The target is a DUF2203 family protein from a Planctomycetota bacterium.

Target sequence: MKGKIFTQAEASRAIPYLKRIATDAIASMKLIQRHGRAIANLRADDVLSQEEREEAIRQHEAKIEILEARIEDCRKELEPLGCFLDDPERGIIKFYGEMDSRIVYFTWKPGEPRVAFWHPMEKTYSDRQPIDGDEMLAGNTP

Starting nanobody, numbered sequentially along its chain: QVQLQESGGGLVQAGGSLRLSCAASGNVYALYRMGWYRQAPGKEREFVAAIKTGGSTNYADSVKGRFTISRDNAKNTVYLQMNSLKPEDTAVYYCASPRIGYWGQGTQVTVSS

Predicted structure:
Amino acid sequence: MKGKIFTQAEASRAIPYLKRIATDAIASMKLIQRHGRAIANLRADDVLSQEEREEAIRQHEAKIEILEARIEDCRKELEPLGCFLDDPERGIIKFYGEMDSRIVYFTWKPGEPRVAFWHPMEKTYSDRQPIDGDEMLAGNTP
Amino acid sequence: QVQLQESGGGLVQAGGSLRLSCAASGNVYALYRMGWYRQAPGKEREFVAAIKTGGSTNYADSVKGRFTISRDNAKNTVYLQMNSLKPEDTAVYYCASPRIGYWGQGTQVTVSS
């Protein structure tokens, strides 16, 4: 709740610094999911010995540890910019902004050329609306 | 994406028990490490317990022997069994996978003396 309040223009100027961070978070989440699925499959496997199965699981767990730390690093890289990673799976980044004298979230995700959407703090990303003059971008959301 | 929903909070007398549940939906294979965290009024949020998909657990010293975390991977649900509750356990309890940044909304636990 505390932090820098951005104008749309200020938030959009941050995008060059966000692209790599968001991409890294997305990639890390995809790999975590793949390792998690592999662990689930290994638990159902009846071909390997228990010792072989446990060792394979430990290898996947070690990879997950590294990937979780990478996502934490992505969050730490955003802190000095004054924004935060809302959804690492989609790379959604949010800023504190202001609309009609109320504090709101501005949102951005990879592929959007500027920070073009907002939603009230009590709502979610799915409730986001175009900021004035950005109605053309509304059809490009997920 | 992941949604986490806590339930099971409430008011209980000191010495009593509660069981909290955390139901996960969405990208559940990403939920390798799950835990419970709590925040009392005016205090910083603190770690309570954590569990990995393989079943290994870790507890804060203040709850060891009284609280048990468990996990049903088939139901994508994490539980916190809280026994021998004390007034200092009063807090909002959050289910989370904090390293990847997923948090529930919290459930209030109030322990009366």

The structures and binding outcomes here are all computed predictions, not measurements.

When N27K/Y29W is introduced into the starting nanobody, our baseline, predicted binding declines sharply. In the binder's CDR1 loop, K27 trades asparagine's hydrogen bond to target Q33 for a salt bridge with target E89. W29 still lies against target Q33, G36 and R37, but loses tyrosine's contact with A40. Either replacement could be responsible, and neither is kept.

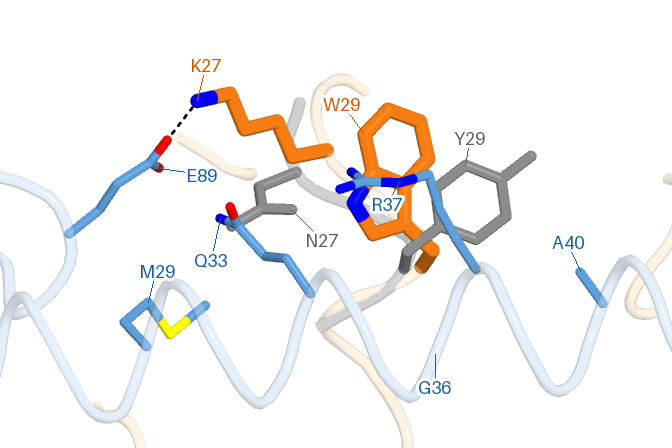
N27K/Y29W near target Q33, G36, R37, A40 and E89, with old side chains in gray, new ones in orange and target residues in blue. Dashes in these pictures mark polar contacts in a single prediction; the text follows the consensus of the predictions, so the two can differ.

For the Y29R candidate, the computed result is a loss of binding relative to the baseline. Tyrosine spans the target helix from Q33 to A40, while arginine touches only R37, and binder I100 loses its backbone hydrogen bond to target R75. A flexible, charged chain probably covers this surface less well than the tyrosine ring.

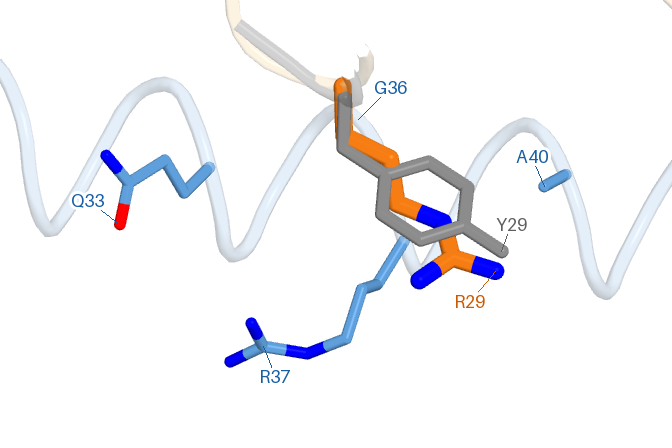
Y29R beside target Q33, G36, R37 and A40.

With Y32F/Y102K, modelled binding improves. In CDR1, F32 sheds the hydroxyl, keeps its contacts with target E61 and I64, and adds E65. In CDR3, K102 exchanges packing against target M29 and P88 for a salt bridge to E89. Binder T53 and the P98 backbone gain hydrogen bonds to target E61 and R75, respectively, though binder N27 loses its contacts. The credit can't be divided, and both replacements enter the baseline.

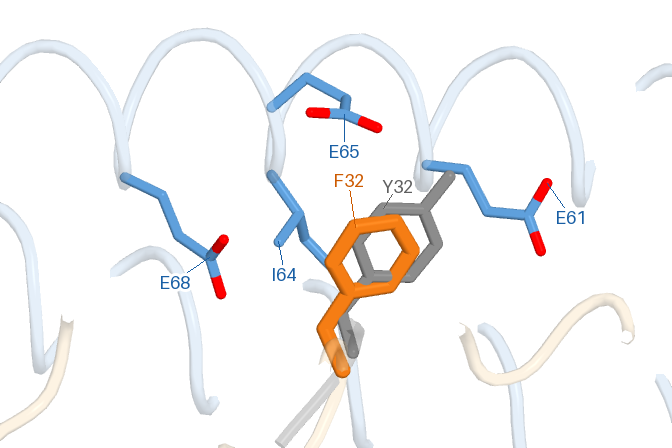
Y32F beside target E61, I64, E65 and E68.

Introduced into this binder, A30I improves predicted binding. The CDR1 alanine only grazes target M29, I32 and Q33, whereas isoleucine settles against them, plausibly filling a largely hydrophobic patch that a methyl group leaves open. Binder N27 also picks up a hydrogen bond to target E89. A30I is carried forward.

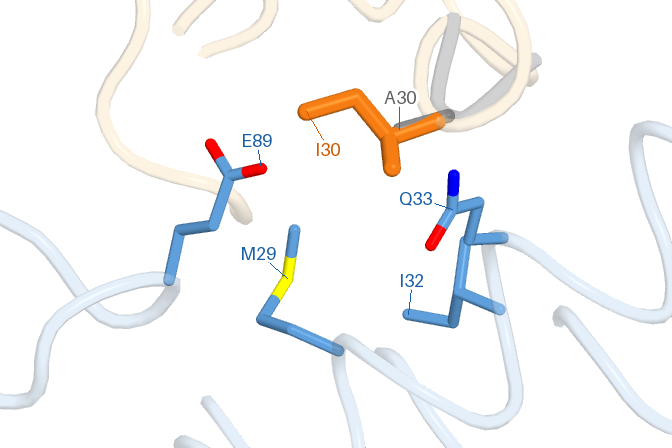
A30I with target M29, I32, Q33 and E89.

Computed affinity following G101D turns out lower. This CDR3 glycine makes only glancing contact with target R75, D86 and P88, and aspartate puts a negative charge beside D86. The binder also loses the P98 hydrogen bond to target R75 and a K102 salt bridge to target D87, although its R99 gains one to target E65. Repulsion may add to the cost of fitting a side chain here.

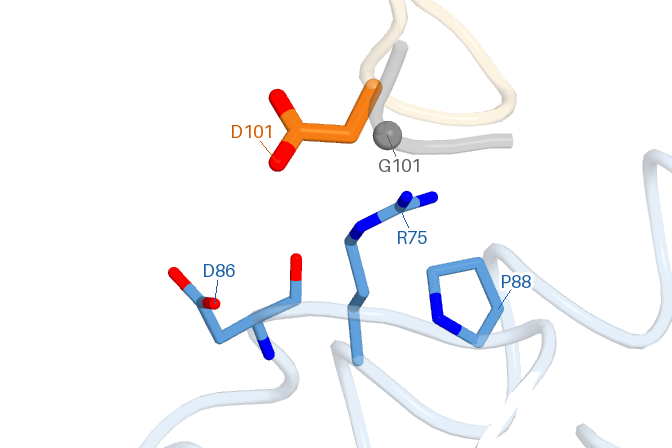
G101D near target R75, D86 and P88.

When I30S/K52R goes into the baseline, predicted binding falls steeply. S30 still touches target Q33 but no longer reaches the hydrophobic M29 and I32. In CDR2, R52 preserves lysine's salt bridge to target E65. The lost packing looks the likelier cause, but the paired replacement can't establish that.

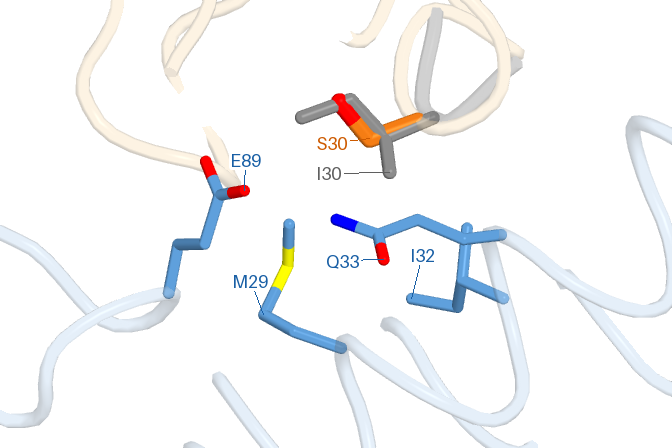
I30S with target M29, I32, Q33 and E89.

For P98E, the modelled result is a large loss of binding against the baseline. The CDR3 proline hydrogen-bonds through its backbone to target R75. The candidate can't be placed reliably on the target, so there are no new contacts to interpret. Proline's rigid ring may help hold the loop in shape.

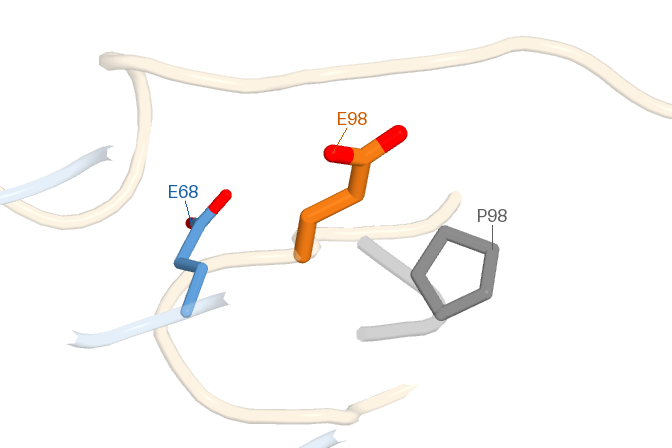
P98E laid onto the earlier design's pose, with target E68.

With G101T, predicted binding worsens greatly. Threonine adds a hydrogen bond to target R75, which glycine hardly reaches, so the contacts don't explain the result. Since aspartate also fares poorly here, CDR3 may depend on glycine's small size or backbone freedom.

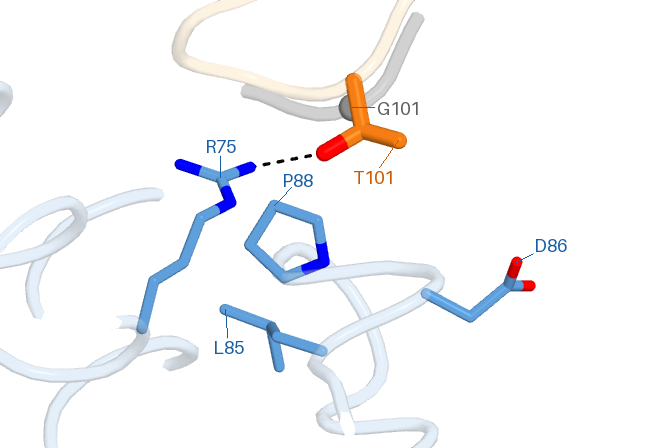
G101T near target R75, L85, D86 and P88.

Placed in the baseline, R33Y/T53Q severely impairs computed binding. The binder's R33, in CDR1, forms salt bridges with target E65 and E68, while tyrosine merely brushes E68. In CDR2, Q53 retains the backbone hydrogen bond to target R43. Removing a positive charge from this acidic surface is a plausible cause, though the replacements aren't tested separately.

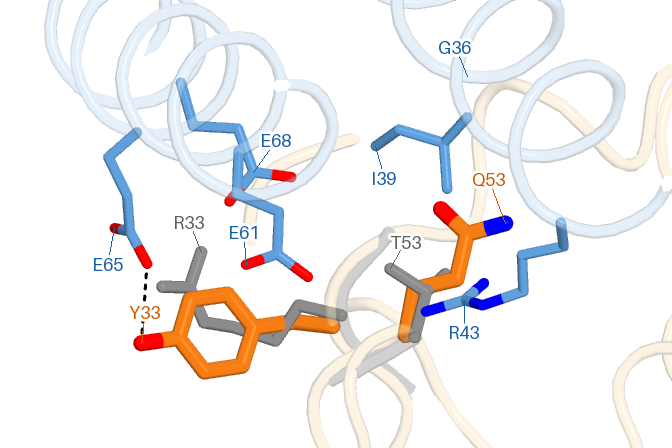
R33Y/T53Q with target residues including R43, E61, E65 and E68.

Expected affinity after P98Q comes out far lower. As with glutamate, no trustworthy bound arrangement emerges, leaving the fate of the backbone bond to target R75 unknown. Glutamine is neutral, which suggests that the shared problem is losing proline more than adding charge.

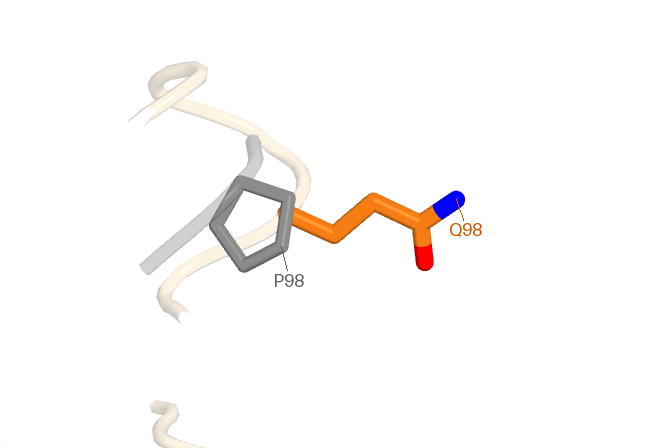
P98Q, with no target residue close enough to be drawn.

When K52H is introduced, predicted binding drops a long way. Lysine's salt bridge to target E65 gives way to a faint contact with E61, and binder F32 loses its packing against target E65. A new salt bridge from binder R99 to that glutamate doesn't compensate. Histidine is shorter and mostly uncharged, so it probably lacks both the reach and the attraction.

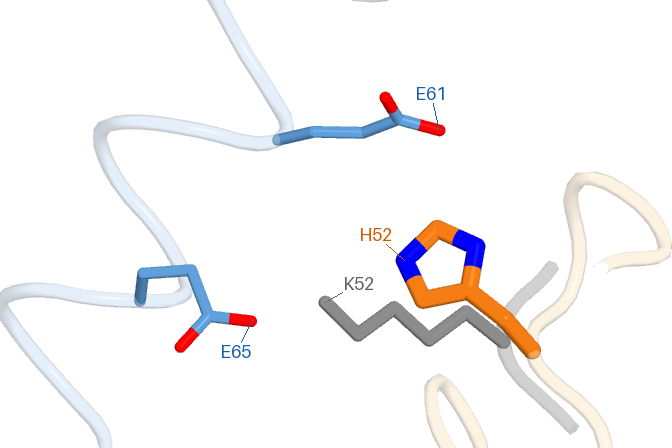
K52H near target E61 and E65.

For F32L, the computed result is a gain in binding over the baseline. Leucine touches the same target residues as phenylalanine, E61, I64 and E65, but the neighboring CDR1 contacts rearrange. Binder N27 leaves target E89 to bond with the Q33 backbone and rest against G36. Binder Y29 swaps target R37 for I39, and binder I30 lets go of target M29. The smaller side chain may let the loop sit better along the helix. F32L joins the baseline.

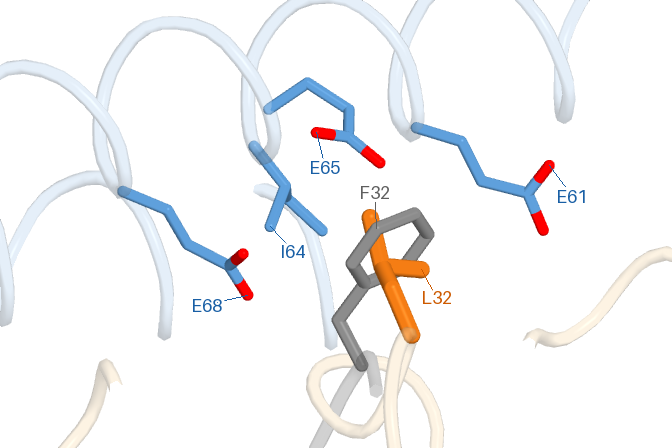
F32L beside target E61, I64, E65 and E68.

With Y29I, modelled binding becomes much weaker. Tyrosine now lies across target G36, I39, A40 and R43, while isoleucine finds no lasting contact. The nanobody shifts, with its N27 coming away from target Q33 and G36, and its I30 from target I32. Hydrophobicity alone seems insufficient, perhaps because the small glycine and alanine leave a shallow surface suited to a flat ring.

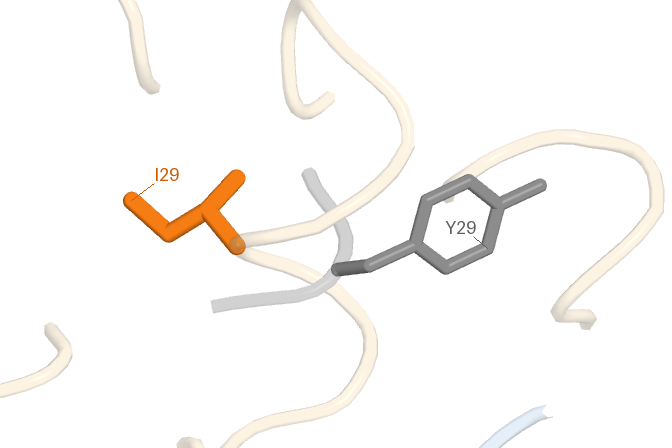
Y29I with the old binder laid onto the new pose and no target residue close enough to be drawn.

Introduced into this nanobody, I30W impairs predicted binding. Tryptophan keeps isoleucine's contact with target I32 and adds M29 and G36. However, binder N27 loses its hydrogen bond to the target Q33 backbone, and the binder's framework residue E44 loses a salt bridge to target K2. The bulky ring may win local packing at the expense of the overall fit.

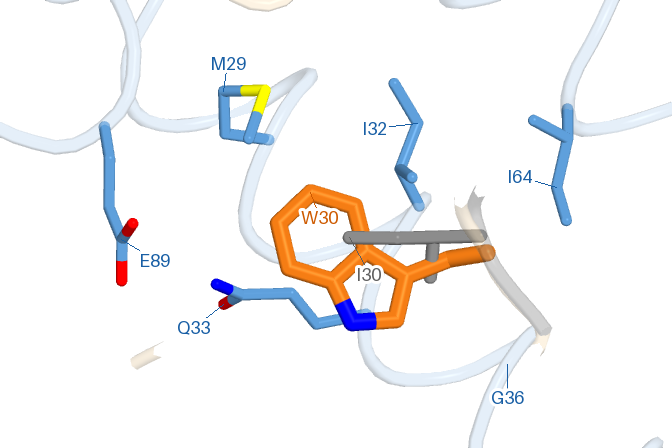
I30W among target residues including M29, I32, Q33 and G36.

Computed affinity following R99Q turns out much lower. The CDR3 arginine lies against target E68 and E72 and forms a salt bridge with E68. Glutamine keeps the E68 packing and a backbone hydrogen bond to target R75, but loses the salt bridge and the E72 contact. The binder also shifts and its CDR1 contacts rearrange, suggesting that arginine anchors it on this acidic helix.

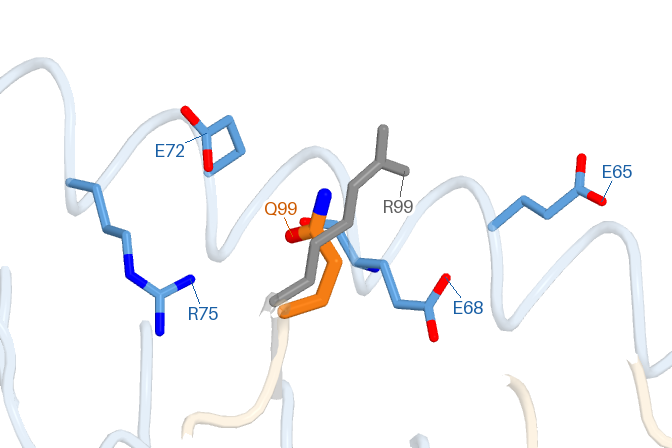
R99Q with target E65, E68, E72 and R75.

When Y29W/R33K is made in the baseline, predicted binding declines heavily. W29 touches the same target residues as tyrosine, but K33 fails to maintain arginine's salt bridges to target E65 and E68. Binder R99 also loses its hold on target E68, and binder E44 on target K2. Lysine may lack the reach and broad hydrogen-bonding tip needed here, though tryptophan could share the blame.

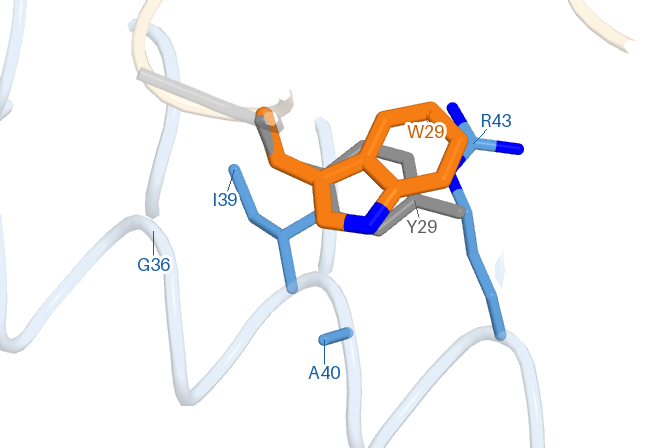
Y29W beside target G36, I39, A40 and R43.

The best design overall is the F32L candidate, which carries A30I/Y32L/Y102K relative to the start. It is predicted to bind far better than the starting nanobody, with a confidently modelled interface.

Final sequence: QVQLQESGGGLVQAGGSLRLSCAASGNVYILLRMGWYRQAPGKEREFVAAIKTGGSTNYADSVKGRFTISRDNAKNTVYLQMNSLKPEDTAVYYCASPRIGKWGQGTQVTVSS

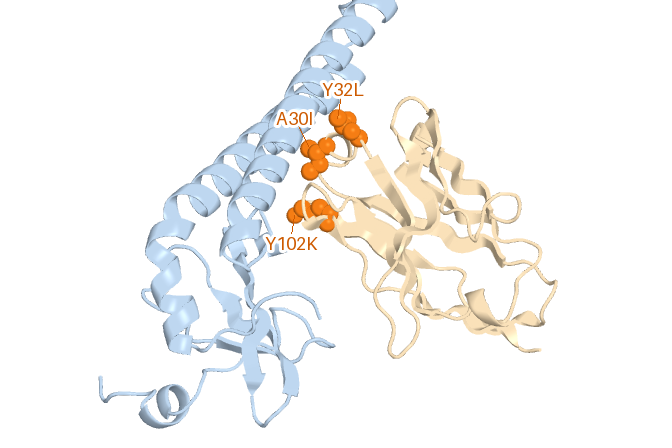
The whole final complex, with the target in pale blue, the binder in pale orange and the A30I/Y32L/Y102K side chains as orange spheres.

The predictions favor a binder that meets this target's acidic residues with long, positive side chains. That means arginine at binder 33 for target E65 and E68, arginine at 99 for target E68 and E72, and lysine over histidine at 52. Lysine at 102 pairs with target E89, though its benefit is never isolated.

They also favor carefully sized packing in CDR1: tyrosine at 29 across target G36, I39, A40 and R43, isoleucine at 30 against target I32, and leucine at 32 against target E61, I64 and E65. Binder N27 adds hydrogen bonds to the target backbone, and framework E44 pairs with target K2. In CDR3, I100 rests on target M29 and E68, while the binder's P98 and G101 are best retained, probably for the loop's shape.

The changes to avoid, by these predictions, are removing positive charge opposite the acidic helix, giving up the tyrosine at binder 29, overfilling position 30, replacing the proline at 98 and adding a side chain at 101. An extra local contact is no guarantee of a better predicted fit.